# Supplementary Note: Sequential mutation of an antibody Fv against a YlxR domain-containing protein

The target is the YlxR domain-containing protein from Campylobacterota, possibly one domain of it: MAKIINKPTRMCVVCRERSNQLSLLRLQCREGVLESHCGVGRSFYLCFNCIEHKKTPGLLARQCKSNALEMLKNRLKEIVVNDG

The starting design is an antibody Fv, with heavy (HC) and light (LC) variable chains each numbered sequentially: VH: QVQLLESGGKLVKPGGSLRLSCAASGFTISDYGMIWIRQAPGKGLEWISYIAAGIGAAIYADSLMGRFTISRDNAKNSLYLQMNSLRTEDTAVYYCARKDIELDDNPRPKVSIAHWGQGTLVTVSS VL: DIVMTQSPLSLPVTPGEPASISCRSSQSVEGSRGTRFLEWYLQKPGQSPQLLIYLGSERASGVPDRFSGSGSGTDFTLKISRVEAEDAGVYYCMQILQAPLTFGGGTKVEIK

Co-folded model of the target and the binder:
């Protein structure tokens, strides 16, 4: 029997495709630092295919109100390893 | 042009370790997401691991239980799969593949996996 | 995980006749902008898989126009308008919307 999955849809901030929230990386920014969403606060979403997208670092910088691009990229790498 | 060549597959005993290599030519390996996929004899295809372009974030299939590590060496333009604590169920042909992503004028991803290597056979047996 | 289910498992075909292969996903692999994260592969005997169709319906480079992909959401179809002897092998669908990447179980096309 196929698994029945709740179907809230969310939008990837990079490609703007909407898909099931469970298929997306759920993120937040706290004091300029990118984090995995911790259950409180405003979240945004990134799909699997946009992890490596050339526009992703700039969009993370905008979301986190930070221009520390290398730190944002390193945080994303850590989040993907832990959450993936 | 674009080519991927796997090597390192051989017969190993259960509990052993083995490192597979995938030599890339015709492109710079760090510019693309790279993938390992395996196929047990007479069975279907199973995704194993992915390493993202650029920063190299790595993702693994849960069934590996932390036994495999994907990595790349940009100087050698090569992808690796370190396999530890090998089991008989790891017996398979192992393929490397390149994930292609292109953008049009709107940021819609055009994604495909069009380039595969020929595979290398790993046999885990007593 | 997105489960990919193919049918039929085996498809004997007379040369020159059409063939149709179904792939269903346990959840939609189509984005709201119409992007279909669904691919089709052919694995000929003794060879690695080769990409036939990406984005649900786009033919990969060098793939003859007798191959076509269609469908949306959770239901996708690969059609071969006139099967040739060289089309024998195992066909796989695969979703690339999310990790883990998942494949259908395969459809073995045999030429009678």

All structures here are computed models, and every reported effect on binding comes from a computational interface score, not from an experiment.

## 1. HC I55L and LC G31S

Versus the incumbent (the best design so far, here the starting one), HC I55L with LC G31S was predicted to bind worse, so the incumbent stayed. In CDR-H2, I55 had lain against the alkyl parts of target K73 and K77; in CDR-L1, G31 only brushed target E17 and R18. The variant gave no reliable bound model, so its new contacts are unknown. Leucine is as hydrophobic as isoleucine and the same size, and the old contacts do not explain the loss.

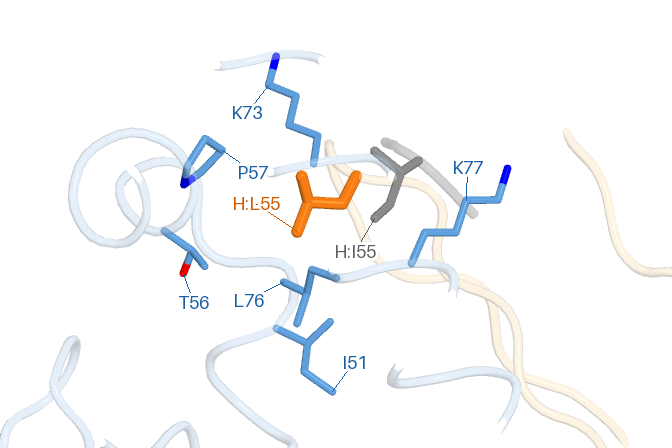
Close-up of HC I55L near target K73, L76 and K77, with the old side chain in gray, the new one in orange and target residues in blue. The close-ups each come from a single predicted structure, whose polar contacts are dashed; the discussion ignores those that don't recur across predictions.

## 2. HC G56R, HC A57V, HC V111I and LC I96R

Our model estimated that HC G56R, A57V and V111I with LC I96R diminished binding, and the starting design remained the incumbent. In CDR-H2, G56 grazed target K77 while A57 packed against K77 and V80. V111 in CDR-H3 lightly touched target N49, and LC I96 in CDR-L3 hydrogen-bonded to N49 through its own backbone. No trustworthy pose emerged for the variant. One plausible contributor is charge: R56 would place a positive side chain near the positive K77.

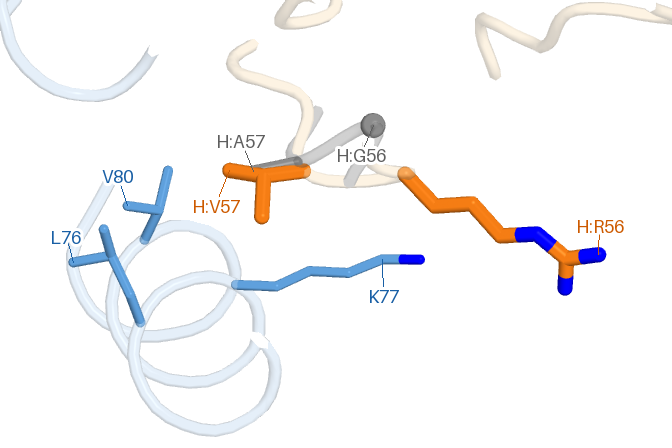
Close-up of HC G56R and A57V near target L76, K77 and V80, with the variant laid onto the earlier design's pose.

## 3. HC P107H and LC I96Y

The variant with HC P107H and LC I96Y bound the target worse, probably, and was not carried forward. P107, in CDR-H3, made only slight contact with target V14 and C15. I96 supplied the backbone hydrogen bond to target N49, which a new side chain does not remove by itself. The bound arrangement of H107 and Y96 could not be modelled with confidence, and the old contacts do not show which mutation did the harm.

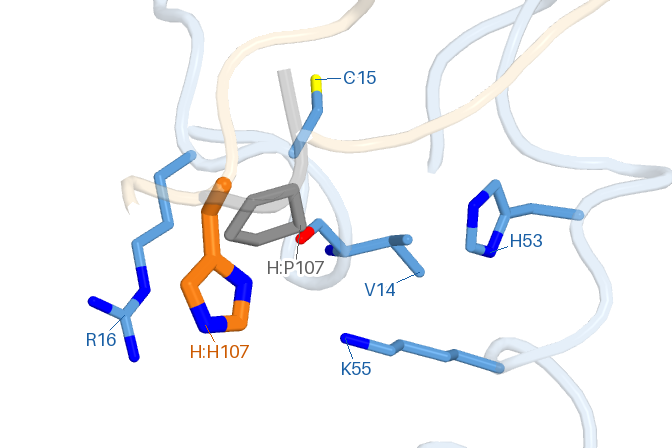
Close-up of HC P107H near target V14, C15, H53 and K55.

## 4. HC A57P and LC I96V

Versus the incumbent, HC A57P with LC I96V was expected to bind worse, leaving the starting design in place. A57 had rested against target K77 and V80, and I96 again contributed its backbone hydrogen bond to target N49. The new contacts could not be resolved. I96V is a mild change, one hydrophobic side chain for a slightly smaller one. Proline is bulkier than alanine, so crowding at position 57 may have contributed, though the pair was not separated.

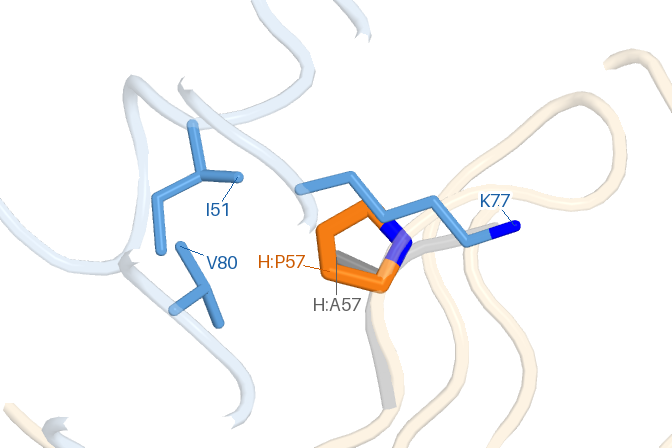
Close-up of HC A57P near target I51, K77 and V80, with the variant laid onto the earlier design's pose.

## 5. HC A57R and HC P109S

Our model estimated that HC A57R with HC P109S diminished binding, so the incumbent was unchanged. A57 packed on target K77 and V80, and P109, in CDR-H3, packed on target C15. The variant's pose was too uncertain to read. Arginine at 57 would bring a large positive side chain up to the positive K77, a likely source of repulsion. Serine at 109 also gives up proline's hydrophobic surface, and its share of the loss is unknown.

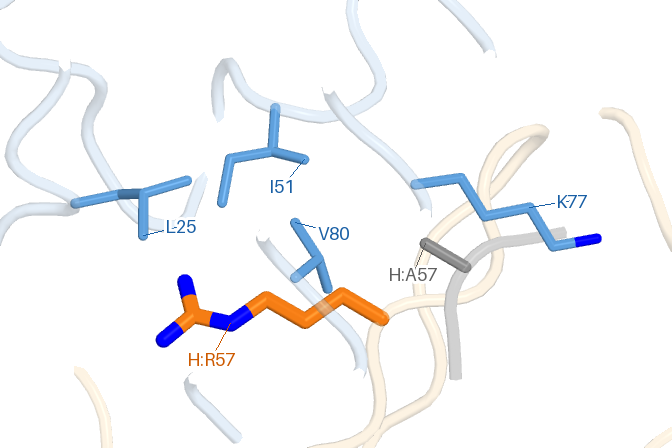
Close-up of HC A57R near target L25, I51, K77 and V80.

## 6. HC L103Y and LC F37K

The variant with HC L103Y and LC F37K bound the target worse, probably, and the starting design was kept. L103, in CDR-H3, packed on target H53; F37, in CDR-L1, made a marginal contact with target N49. Neither new side chain could be placed dependably. Tyrosine is larger than leucine and may have fitted poorly beside H53, but the contribution of F37K cannot be told apart from it.

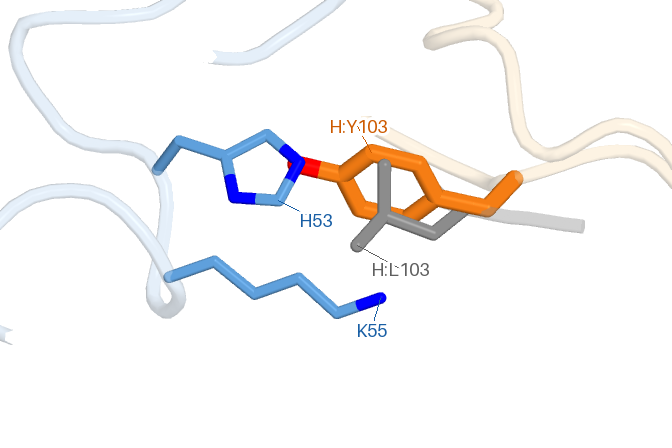
Close-up of HC L103Y near target H53 and K55, with the variant laid onto the earlier design's pose.

## 7. HC Y50L and HC L103S

Versus the incumbent, HC Y50L with HC L103S was predicted to bind better, and it became the new incumbent. Y50, in CDR-H2, had packed on target F48 and hydrogen-bonded to E52; L50 only skimmed both. S103 kept the packing on target H53 and added K54. Elsewhere, HC I55 gained I51, HC P109 gained N49 and LC R33 gained R16, while LC S32 lost a backbone hydrogen bond with R18. The small, polar serine may have suited the H53 region better than leucine, although the model does not isolate it from Y50L.

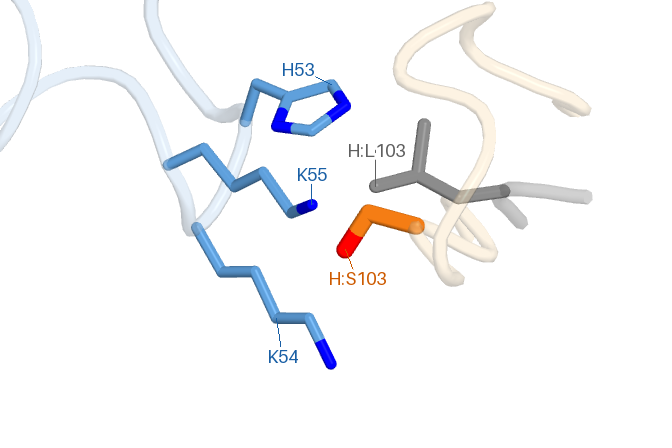
Close-up of HC L103S near target H53, K54 and K55.

## 8. HC G54D and HC P107N

Our model estimated that HC G54D with HC P107N boosted binding by a large margin, and the pair was carried forward. G54, in CDR-H2, had no steady contact, whereas D54 packed on target K73 and formed a salt bridge with it. P107 had only grazed V14, C15 and H53. N107 hydrogen-bonded through its side chain to the backbone of V14, through its own backbone to H53, and also to K55, while packing on H53 and K55. Opposite charges at D54 and K73, along with a polar side chain at 107, plausibly account for the gain; their shares are unknown.

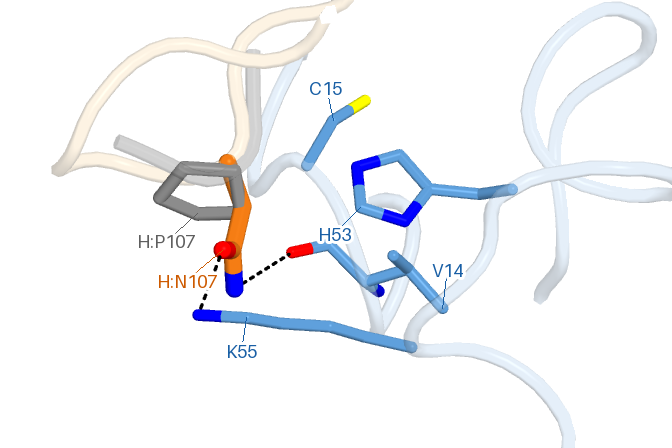
Close-up of HC P107N near target V14, C15, H53 and K55.

## 9. HC I101F and HC N107P

The variant with HC I101F and HC N107P bound the target worse, probably, so the incumbent held. F101, in CDR-H3, kept the packing of I101 on target N49 and E52 and added H53. P107 lost every steady contact N107 had made with V14, H53 and K55. HC L50 gained packing on F48 and LC Q98 on S23, but HC P109 and V111 both lost N49. Proline lacks asparagine's polar side chain, and the missing hydrogen bonds probably outweighed the extra aromatic contact.

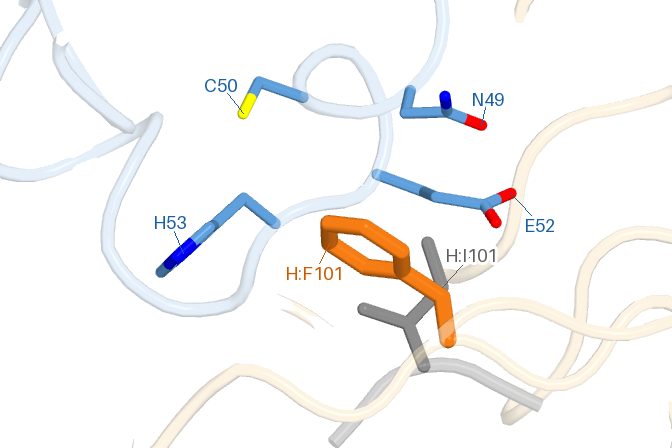
Close-up of HC I101F near target N49, C50, E52 and H53.

## 10. LC F37L and LC A99S

Versus the incumbent, LC F37L with LC A99S was predicted to bind about equally well, and the incumbent was retained. L37 touched target N49 as faintly as F37 had. S99, in CDR-L3, packed on target F48 just as A99 did. The one steady contact lost was the packing of LC S32 on R18. With both mutated positions contacting the target much as before, the small predicted effect is unsurprising.

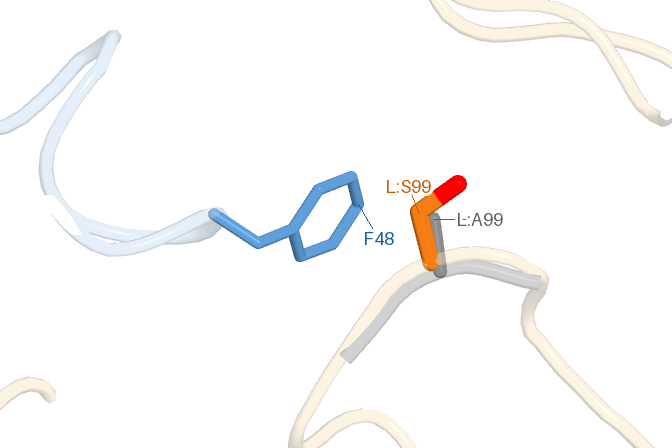
Close-up of LC A99S near target F48.

## 11. HC K99Q and LC T35K

Our model estimated that HC K99Q with LC T35K greatly diminished binding, and the incumbent remained. K99, in CDR-H3, had hydrogen-bonded to target N49 while packing on E52 and forming a salt bridge with it. T35, in CDR-L1, had hydrogen-bonded to target E17. The variant's contacts could not be assigned. Glutamine is polar but uncharged, so it cannot replace the salt bridge to E52, which is probably part of the cost.

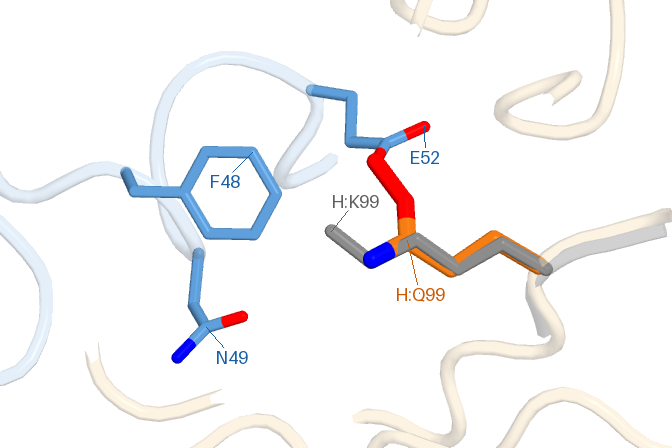
Close-up of HC K99Q near target F48, N49 and E52.

## 12. HC K99W and HC R108I

The variant with HC K99W and HC R108I bound the target far worse, probably, and was dropped. K99 held the same salt bridge to target E52 and hydrogen bond to N49, while R108, also in CDR-H3, barely met E17. No dependable bound model was obtained. Tryptophan offers a large aromatic surface but no positive charge to pair with E52. R108I removed a second positive charge, so the damage cannot be pinned on one mutation.

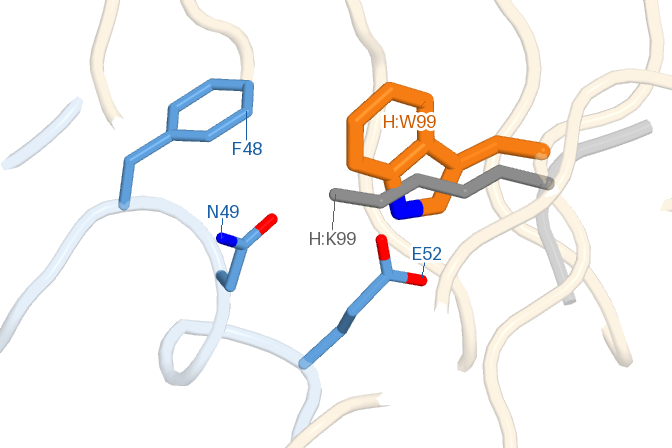
Close-up of HC K99W near target F48, N49 and E52.

## 13. HC A57Q and HC N107D

Versus the incumbent, HC A57Q with HC N107D was predicted to bind far worse, so nothing changed. Q57 traded packing on target K77 and V80 for packing on I51 and a side-chain hydrogen bond to the backbone of I79. D107 formed a salt bridge with K55 and packed on it, but lost N107's links to V14 and H53. HC L50 gained F48 and HC S103 gained a hydrogen bond to H53, while HC I59 lost V80. The new charge pair evidently did not compensate in the model; glutamine's larger size may have disturbed the packing around V80.

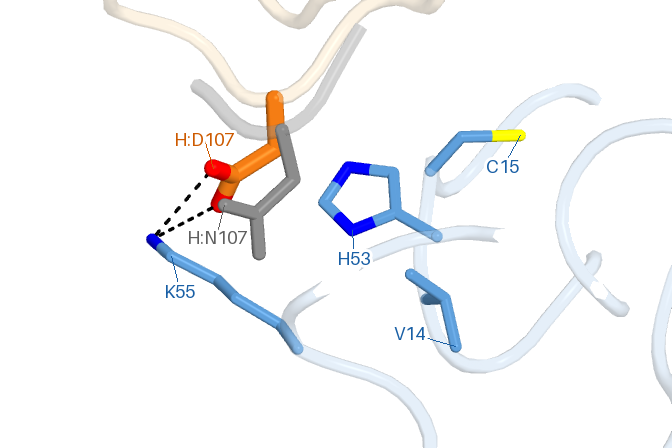
Close-up of HC N107D near target V14, C15, H53 and K55.

## 14. HC G33S, HC N107S, LC I96E and LC L97F

Our model estimated that HC G33S and N107S with LC I96E and L97F diminished binding, and the incumbent stood. S33, in CDR-H1, gained a hydrogen bond to target E52. S107 kept the hydrogen bonds to H53 and K55 but lost V14 and its packing. E96 preserved the backbone hydrogen bond to N49, and F97 made only light contacts, as L97 had. HC L50 gained F48, HC A53 lost its contacts with E52, and HC S103 exchanged packing on H53 for a hydrogen bond. Serine is shorter than asparagine, which may explain the reduced reach at 107.

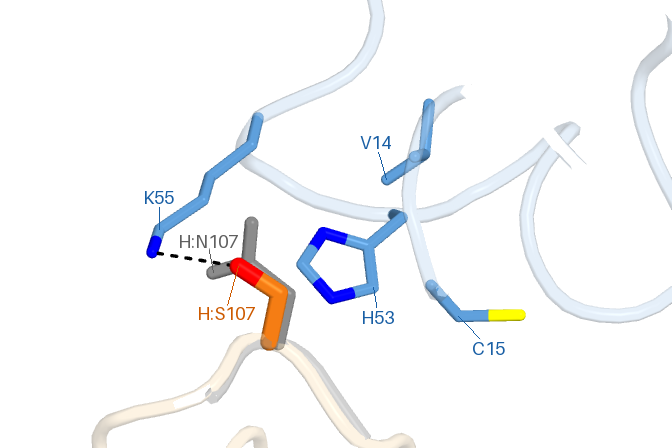
Close-up of HC N107S near target V14, C15, H53 and K55.

## 15. HC D54H, HC K99L, HC S103D and HC N107G

The variant with HC D54H, K99L, S103D and N107G bound the target far worse, probably, leaving the incumbent in place. It altered the D54 salt bridge to target K73, the K99 salt bridge to E52, the S103 packing on H53 and the N107 hydrogen-bond cluster, all at once. Its own contacts could not be modelled reliably. Losing two complementary charges is a likely factor, but the four effects are inseparable.

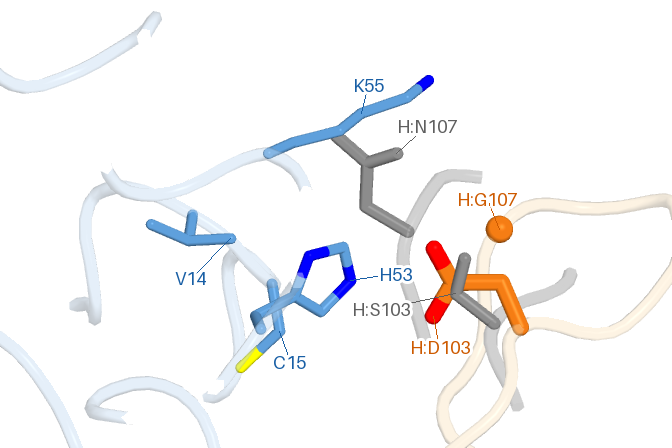
Close-up of HC S103D and N107G near target V14, C15, H53 and K55, with the variant laid onto the earlier design's pose.

## 16. HC I55V and HC S103L

Versus the incumbent, HC I55V with HC S103L was expected to bind worse, and it was set aside. I55 had packed on target I51, K73 and L76; V55 kept K73 and L76 but exchanged I51 for K77. L103 still packed on H53, as S103 had, while HC P109 lost N49. Valine is smaller than isoleucine, which may account for the lost hydrophobic contact with I51.

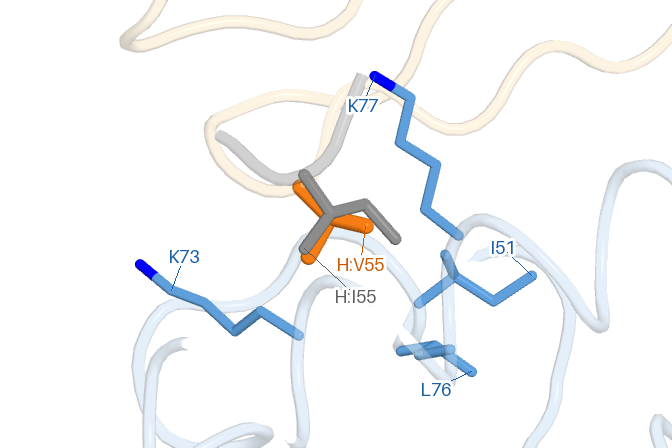
Close-up of HC I55V near target I51, K73, L76 and K77.

## 17. LC F37Y and LC L97H

Our model estimated that LC F37Y with LC L97H boosted binding, and the variant became the incumbent. F37 had only brushed target N49, whereas Y37 packed on E17 and hydrogen-bonded to it. H97 made only glancing contact with E17, F48 and N49. HC S103 gained a hydrogen bond to H53, but LC S32, R33 and T35 each lost a hydrogen bond to E17. Tyrosine's hydroxyl adds polarity to an aromatic ring, which plausibly helped beside the acidic E17.

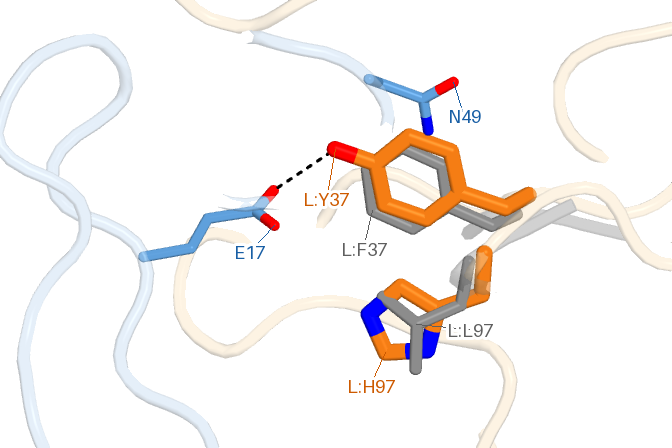
Close-up of LC F37Y and L97H near target E17 and N49.

## 18. HC L50Y, HC A58T, HC A114P and LC A99P

The variant with HC L50Y, A58T and A114P and LC A99P bound the target better, probably, and replaced the incumbent. Y50 packed on target F48 and E52 and hydrogen-bonded to E52, where L50 had made only slight contact. T58 touched V80 and V81 as lightly as A58 had, P114 had no steady contact, and P99 still packed on F48. HC K99 exchanged packing on E52 for F48 but kept its salt bridge, HC I101 moved from N49 to E52, and LC T35 regained its hydrogen bond to E17. Tyrosine's combined aromatic and polar character probably helped, though the four mutations were not separated.

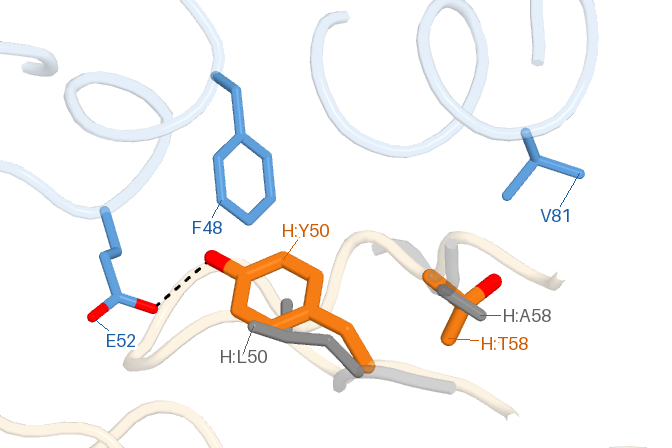
Close-up of HC L50Y and A58T near target F48, E52 and V81.

## Final design

The variant from round 18 was the overall best, predicted to bind far better than the starting design: VH: QVQLLESGGKLVKPGGSLRLSCAASGFTISDYGMIWIRQAPGKGLEWISYIAADIGATIYADSLMGRFTISRDNAKNSLYLQMNSLRTEDTAVYYCARKDIESDDNNRPKVSIPHWGQGTLVTVSS VL: DIVMTQSPLSLPVTPGEPASISCRSSQSVEGSRGTRYLEWYLQKPGQSPQLLIYLGSERASGVPDRFSGSGSGTDFTLKISRVEAEDAGVYYCMQIHQPPLTFGGGTKVEIK

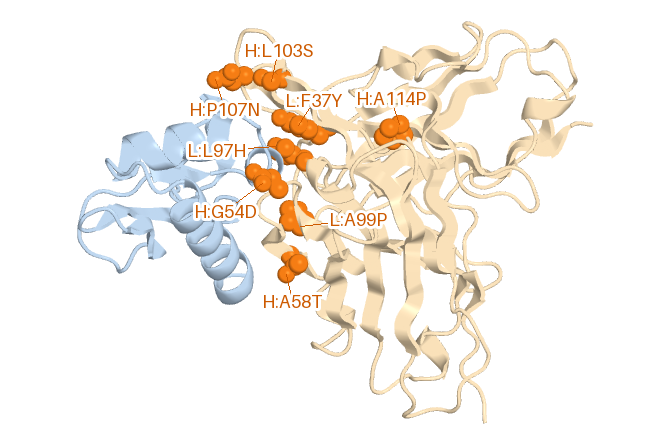
The whole final complex, with the target in pale blue, the binder in pale orange and side chains that differ from the start as orange spheres.

## What this target wants from a binder

The predictions favored matching the target's charges. HC position 99 appeared to need lysine, facing target E52 and N49: glutamine, tryptophan and leucine all accompanied large predicted losses, though never alone. An acidic residue at HC 54 suited target K73, arriving with a large gain shared with P107N.

At HC 107, asparagine was favored for reaching V14, H53 and K55 together. Proline, aspartate, serine and glycine each came with losses, so a salt bridge to K55 alone did not appear sufficient. At HC 103, small, polar serine was favored beside H53 over leucine, tyrosine or aspartate.

HC 55 favored isoleucine against I51, K73 and L76, and HC 57 favored small alanine near K77 and V80; bulkier or positively charged replacements there are best avoided. At HC 50 the evidence was mixed, since both removing and restoring tyrosine accompanied gains, but the final model used it against F48 and E52.

On the light chain, tyrosine at 37 suited E17, leucine was roughly neutral there, and lysine came with a loss. Position 99 tolerated small side chains against F48. Every replacement of I96 accompanied a loss, even where its backbone hydrogen bond to N49 survived, so keeping isoleucine is the cautious choice. Because every round combined mutations, these remain tendencies in the predictions rather than isolated effects.